Nanobody mutations against a bacterial cupin domain protein

The target is a bacterial protein containing a cupin type-1 domain, and the sequence used may be just one domain of it.

Target sequence: MNQPLKISLNSQNSFKLKDLTMKLSESEAFFDGNTEVHFHFSDLYMVISGKATVIIGNKFTGGVEIEDGEIRNCKIENPVKYEIKKGDLLLIPAGFAHKVKTGRFKFMQFVIKIPYGEVI

The site includes the target's Phe39 and His40, the stretch from Asn58 to Gly62, the acidic Glu65 and Asp68, and loops around Gly95 and Tyr116. The binder is a 119-residue nanobody, numbered sequentially along its chain.

Starting design: QVQLVESGGGLVQAGGSLRLSCGASGTTVSFNFMGWYRQASGKQRELVASIFRRISENYADSVKGRFTISRDNAKNTVYLQMNSLKPEDTAVYYCKALDLRLGRSSTYWGQGTQVTVSS

Structure prediction before any mutation:
Amino acid sequence: MNQPLKISLNSQNSFKLKDLTMKLSESEAFFDGNTEVHFHFSDLYMVISGKATVIIGNKFTGGVEIEDGEIRNCKIENPVKYEIKKGDLLLIPAGFAHKVKTGRFKFMQFVIKIPYGEVI
Amino acid sequence: QVQLVESGGGLVQAGGSLRLSCGASGTTVSFNFMGWYRQASGKQRELVASIFRRISENYADSVKGRFTISRDNAKNTVYLQMNSLKPEDTAVYYCKALDLRLGRSSTYWGQGTQVTVSS
């Protein structure tokens, strides 16, 4: 495609550019997300508003594979906490277990799912 | 055409050990992900152990401390050392590999090998 494209984001849409999937993610205050692992892509978080703690580890135990390359509800081994706020970017490589927690404020971020190989 | 072939299954007494091997043919490319899954009769297939790249190893709760996954990149082979086997470990064990290069992914499965642990 060789034409301009404008997308107005809201929580109800995502869009795909080639092999990239992009979406707006909103989390309520006091959200405690499920632990996730993605083997087919990396997550790139771009914070739009609010703050969150992202808990990340490169090893995990247990969990359930809900579809090919997607693990949920595993235990993160040796977790590291990343505090992120407006203006921050956080890259979570494929294969890393992670979860998002929010405090007293709503949290909004743009999420780009990058196919493995594009980052490494 | 890529083929994954498991070996090393069989019948073993509880408390015993087995070592599973999974070799890949039809490619010289090292896979980003190699893993072992199992499916007991009447149950869903579950992840047992996985290696992502060369340094990340992950295990199911039920096997951690008893099973060890390893790989030989030169042979494109993944292994599962299974120690202190229990009757609950009885299942068909499958090898899986993911080729994740260049923004595309291909998933490959082996045919499975039966592991039976008698009490």

All structures and changes in binding described here are computed predictions, with nothing measured experimentally. Each mutant is made from the running best and compared with it.

1. S56R changes a CDR2 serine that hydrogen-bonds to the backbone of target Asn58. Predicted binding is weaker, and the starting design remains the running best. The arginine lies against target Asn58 and Phe96 without that bond, so the cost may come from its bulk or from the missing bond.

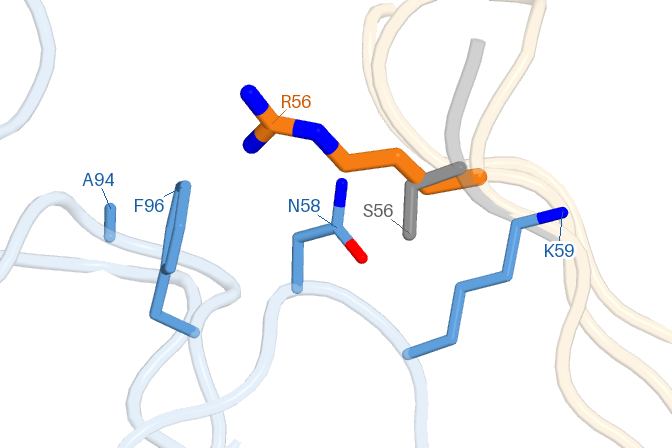
S56R near target Asn58, Lys59, Ala94 and Phe96, with the old side chain in gray, the new one in orange and target residues in blue. The close-ups each come from a single predicted structure, whose polar contacts are dashed; a bond that most other predictions lack is treated as absent in the text.

2. S50N/I55L/E57T/N58W alters CDR2. Binder Ser50 and Ile55 have no steady target contact, Glu57 grazes target Lys59, and binder Asn58 rests on target Phe60 and hydrogen-bonds to its backbone. The mutant underperforms badly in silico and is dropped. No reliable pose emerges. Tryptophan may be too large beside Phe60, but any of the mutations could be responsible.

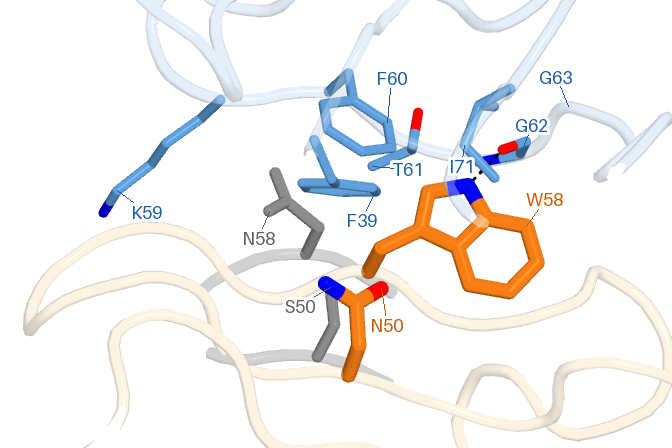
N58W and S50N with target Phe39, Ile71 and the stretch from Lys59 to Gly63.

3. N58F/L98Q/L100Y/T107L replaces the same asparagine and three CDR3 residues: Leu98 on target His40, Leu100 on His40 and Tyr116, and Thr107, hydrogen-bonded to Asp68. The set is expected to reduce affinity and is not kept. The pose shifts, with binder Phe58 on target Phe60 and Gly62, Gln98 and Tyr100 bonding to target Asp68, and Leu107 making no steady contact. Hydrogen bonds from binder Lys64 to target Thr61 and Ser105 to target His40 disappear, so the new contacts may not repay the rearrangement.

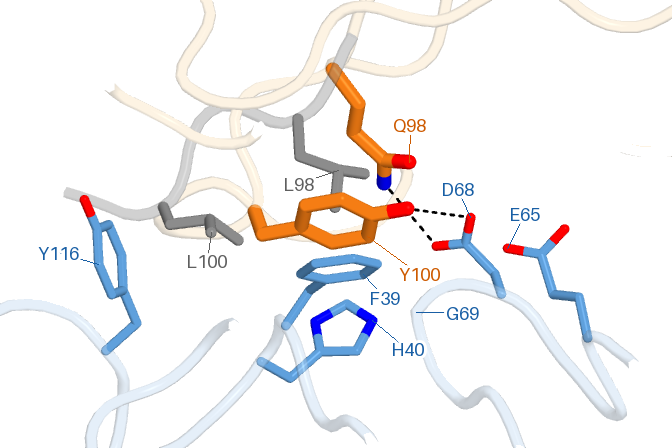
L100Y and L98Q with target Phe39, His40, Glu65, Asp68, Gly69 and Tyr116.

4. N58G removes the binder side chain that rests on target Phe60 and bonds to its backbone. This is predicted to boost binding, and the mutant becomes the running best. Glycine hardly meets Phe60, but binder Ile55 gains a backbone hydrogen bond to target Asn58. Binder Arg53 trades its hydrogen bond to target Tyr116 for a salt bridge with Glu118, while Asn32 and Phe52 leave that tyrosine. Removing the side chain probably lets CDR2 settle closer to the target backbone.

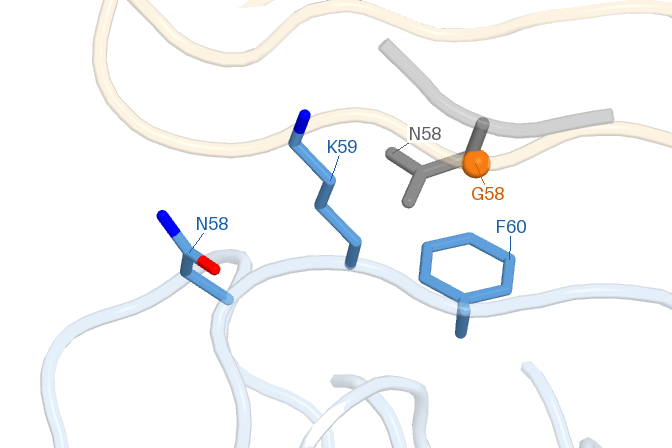
N58G beside target Asn58, Lys59 and Phe60.

5. E57Q neutralizes a CDR2 glutamate that now lies against target Lys59 and pairs its backbone with those of target Asn58 and Phe60. Predicted binding is about the same, so the glutamate stays. Glutamine loses the Lys59 contact but keeps the pairing, which suggests that the main chain matters more here than the charge.

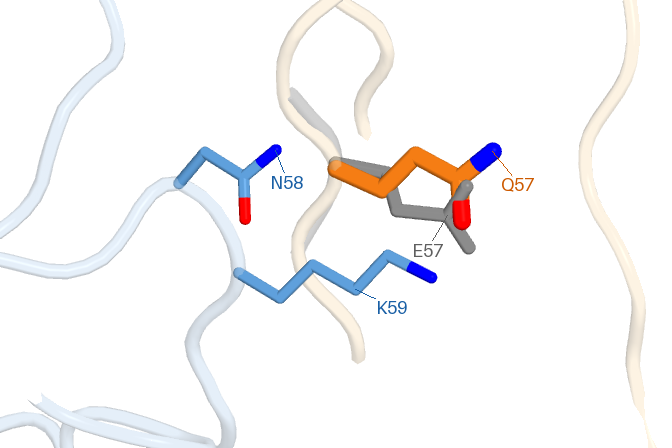
E57Q beside target Asn58 and Lys59.

6. S56G strips a serine that, in the running best, touches target Asn58 and hydrogen-bonds to the Gly95 backbone. The mutant performs comparably in silico and is not adopted. Glycine only brushes Asn58, while binder Leu100 gains a backbone bond with target Gly117. The serine hydroxyl appears dispensable.

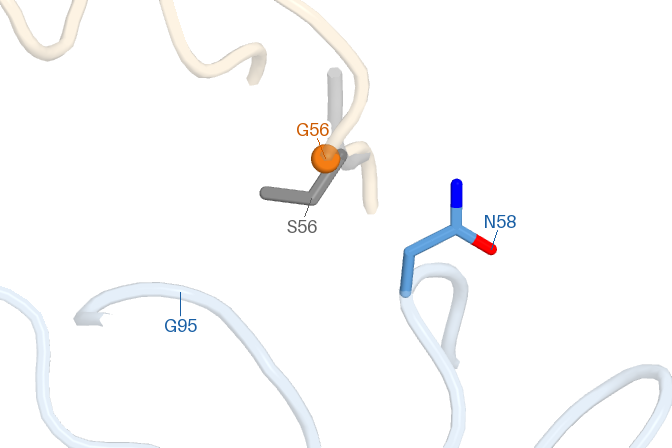
S56G with target Asn58 and Gly95.

7. S56Y puts an aromatic ring in place of that same serine, next to target Asn58 and Gly95. Predicted binding is much weaker, and Ser56 stays. Tyrosine lies on target Asn58 and Phe96, and binder Asn32 and Phe52 return to target Tyr116, but the Arg53 salt bridge and Ile55 backbone bond gained with N58G are lost. Given that glycine is tolerated and arginine is not, bulk probably pushes CDR2 out of place.

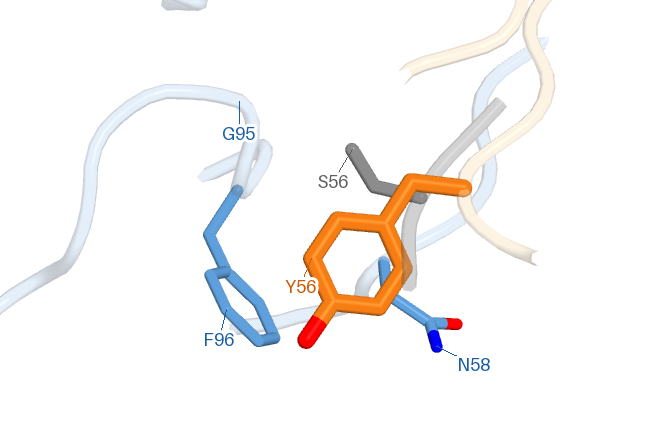
S56Y with target Asn58, Gly95 and Phe96.

8. L98T shortens a CDR3 leucine that sits against target Phe39 and His40. Expected affinity hardly moves, and the leucine is retained. Threonine makes only faint contact with His40, and binder Ser105 loses its hydrogen bond to that histidine. Neither interaction seems essential.

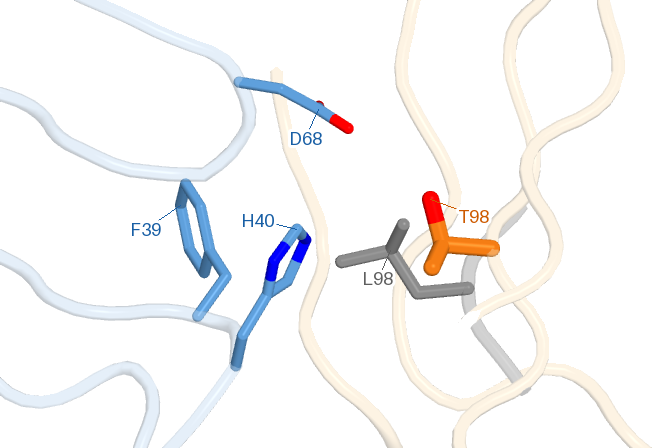
L98T with target Phe39, His40 and Asp68.

9. L102G removes a CDR3 side chain that only skims target Tyr116. Predicted binding is essentially unchanged, and the mutation is set aside. The glycine just reaches target Asp19, and the leucine probably had little to contribute.

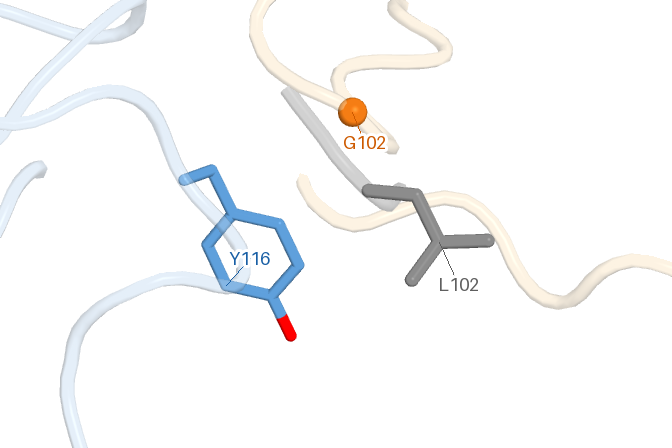
L102G near target Tyr116.

10. R101G removes a long, charged CDR3 side chain that also has only marginal contact with target Tyr116. The mutant outperforms the running best in silico and replaces it. Glycine merely grazes target Pro115 and Tyr116, so the contacts do not explain the gain. Greater backbone freedom or the loss of a positive charge might help.

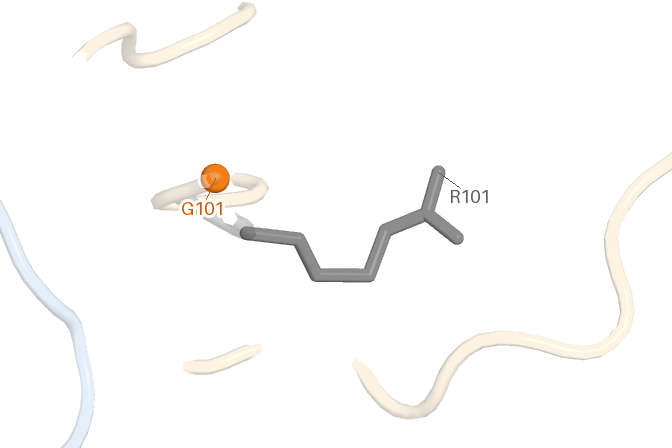
R101G, with no target residue close enough to be drawn.

11. S56A takes the hydroxyl off the binder serine, which now touches target Asn58 and Phe96 and still bonds to the Gly95 backbone. There is no clear change in predicted binding, so the running best stands. Alanine keeps the packing without the hydrogen bond, again suggesting that small size is what counts.

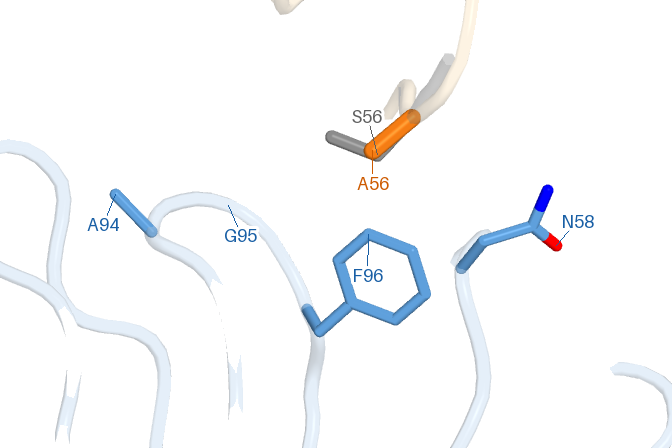
S56A with target Asn58, Ala94, Gly95 and Phe96.

12. S50L/F52I/R53Q/K96Y changes both packing and charge. Binder Ser50 touches target Phe39, and Phe52 covers Phe39, Ala94 and Gly95. Binder Arg53 forms a salt bridge with target Glu118, as Lys96 does with Glu65 and Asp68. The combination is predicted to diminish binding and is discarded. Leu50 still meets target Phe39, but Ile52 reaches only Gly95, and Gln53 and Tyr96 make little or no contact. Lost charge pairing and lost aromatic packing are both plausible causes that this mutant cannot separate.

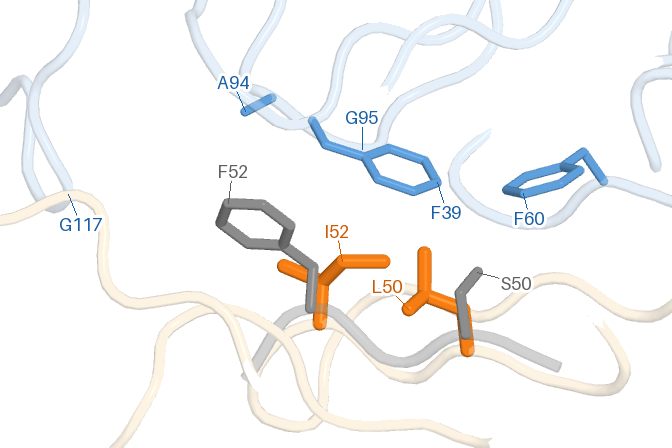
F52I and S50L with target Phe39, Phe60, Ala94, Gly95 and Gly117.

13. L102F enlarges the CDR3 leucine lying at the fringe of target Asp19 and Tyr116. It ties with the running best in silico and is not carried forward. The ring does settle against Tyr116, but with glycine also neutral, this side chain appears to matter little.

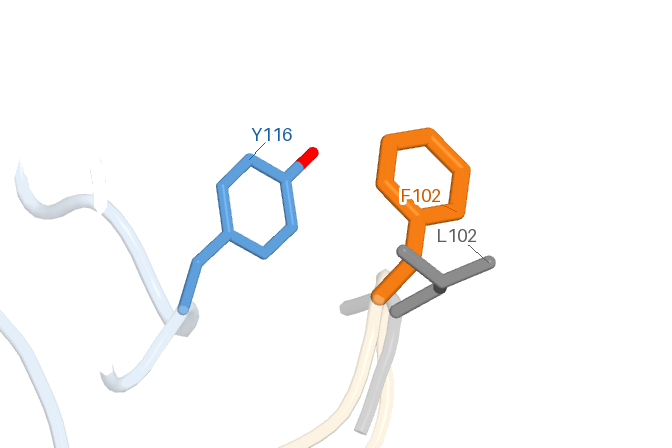
L102F beside target Tyr116.

14. I55G/S56A/L102I/R104G spans CDR2 and CDR3. Binder Ile55 lies on target Phe96 and makes a backbone bond to target Asn58, while Ser56 touches both and bonds to Gly95. Binder Leu102 grazes target Asp19 and Tyr116, and Arg104 grazes Pro115. Predicted binding is stronger, and all four mutations enter the running best. Gly55 has no steady contact and Gly104 very little, but Ala56 nestles against target Asn58, Gly95 and Phe96, and Ile102 against Tyr116. Salt bridges appear from binder Arg54 to target Glu118 and Glu57 to target Lys59, and Gly103 gains a backbone bond to target Asp19. The glycines may let both loops adjust, though no single mutation can be credited, and S56A alone was neutral.

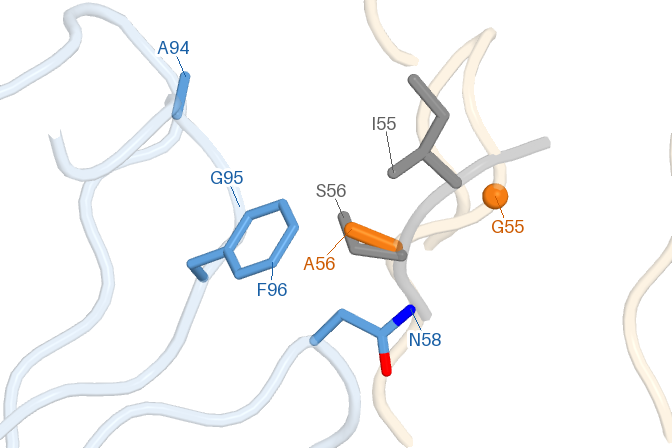
S56A and I55G with target Asn58, Ala94, Gly95 and Phe96.

15. S50R/F52Y/Y59F/L100E changes binder Ser50 and Phe52, both on target Phe39, along with Tyr59, whose backbone pairs with target Phe60 and Gly62, and Leu100, which lies on target His40, Tyr116 and Gly117. The set is expected to reduce affinity sharply and is rejected. It yields no trustworthy pose. Placing charged arginine and glutamate against largely aromatic surfaces is a possible cause, although neither is tested alone.

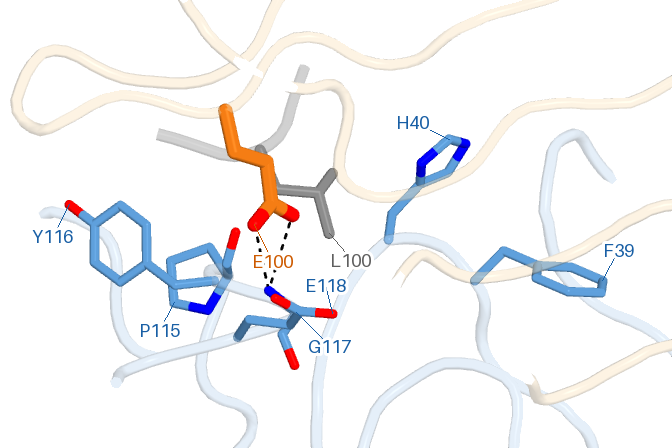
L100E with target Phe39, His40 and the loop from Pro115 to Glu118.

16. F33H/L100A/G103Y/S105Q replaces CDR1 Phe33 on target Phe39, Leu100 on target His40, Tyr116 and Gly117, and Gly103 and Ser105, which hydrogen-bond to target Asp19 and His40 respectively. Predicted binding stays level, and the running best is unchanged. His33 keeps the Phe39 contact, while Ala100 and Tyr103 engage little or not at all. Gln105 bonds to target His40 and the Pro115 backbone, perhaps offsetting those losses.

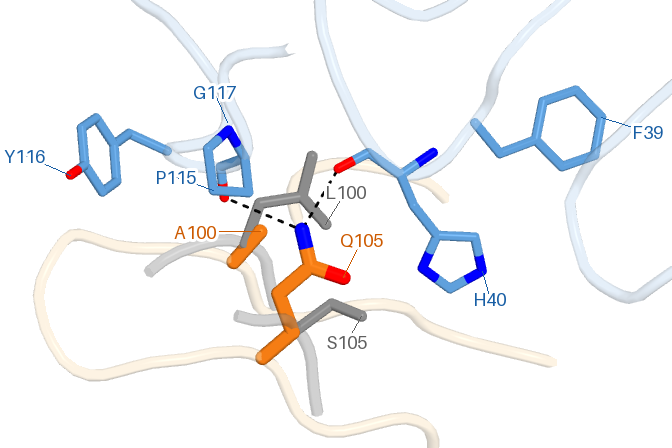
L100A and S105Q with target Phe39, His40, Pro115, Tyr116 and Gly117.

17. G104L adds a hydrophobic side chain where CDR3 just brushes target Pro115. Expected affinity is similar, and the glycine is kept. Leucine finds no steady partner and binder Ile102 slips off target Tyr116, suggesting that this edge of the interface contributes little.

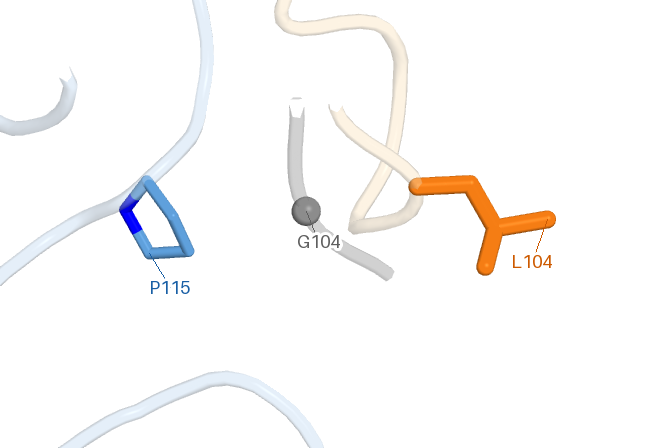
G104L near target Pro115.

18. F33L/R54W/Y59F/G103S changes binder Phe33 on target Phe39, Arg54 paired with target Glu118, Tyr59 with its backbone bonds to target Phe60 and Gly62, and Gly103 bonded to target Asp19. The mutant performs on a par with the running best in silico and is not adopted. Leu33 keeps its contact and Phe59 its backbone pairing, while Ser103 only grazes Asp19. Trp54 bonds to the target Ala94 backbone and lies against Ala94, Phe96 and Gly117, which may compensate for losing the salt bridges of Arg54 and Glu57.

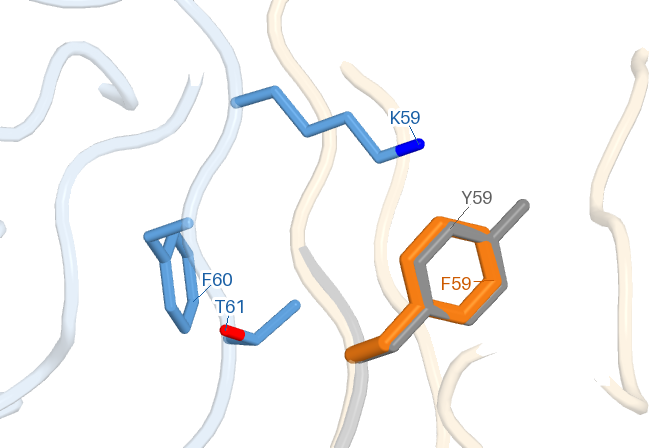
Y59F with target Lys59, Phe60 and Thr61.

The best design overall is mutant 14, carrying I55G/S56A/N58G/R101G/L102I/R104G. Its predicted binding is far stronger than that of the starting design, and its interface is modelled with confidence.

Final design: QVQLVESGGGLVQAGGSLRLSCGASGTTVSFNFMGWYRQASGKQRELVASIFRRGAEGYADSVKGRFTISRDNAKNTVYLQMNSLKPEDTAVYYCKALDLGIGGSSTYWGQGTQVTVSS

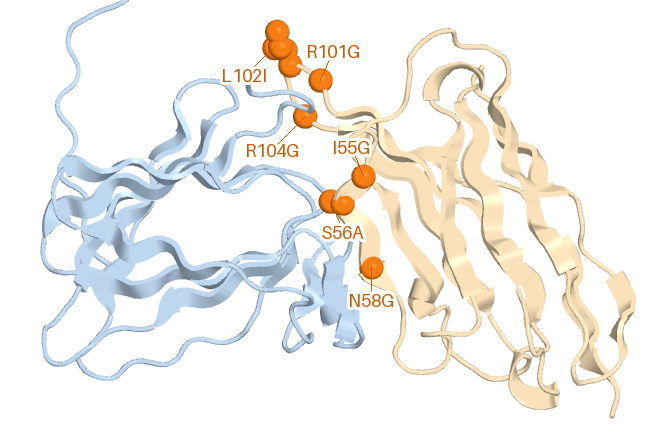
The whole final complex, with the target in pale blue, the binder in pale orange and side chains that differ from the start as orange spheres.

The predictions favor a binder whose CDR2 lies close along the target, with the backbones of binder residues 57 and 59 pairing with target Asn58, Phe60 and Gly62. The side chains at those two positions have some latitude, but the best results come with glycine at binder 58 and a small residue at 56. Target Phe39 is covered by binder Phe33, Leu47, Ser50, Phe52 and Leu98, while Leu98, Leu100 and Ser105 meet target His40. Uncharged side chains appear to suit this patch, and smaller ones are tolerated at 33, 98 and 100, in some cases only tested in combination.

Around the patch, the favored design matches acidic target residues with basic ones: Arg53 and Arg54 for Glu118, Lys64 for Glu77 and Lys96 for Asp68. Binder Tyr37 adds a hydrogen bond to target Glu65. In CDR3, glycine is preferred to arginine at 101, and positions 102 and 104 are permissive. The predictions argue against large side chains at binder 56. On the weaker evidence of combined mutations, they also disfavor aromatics at 58, charges at 50 and 100, and giving up Phe52, Arg53 and Lys96 together.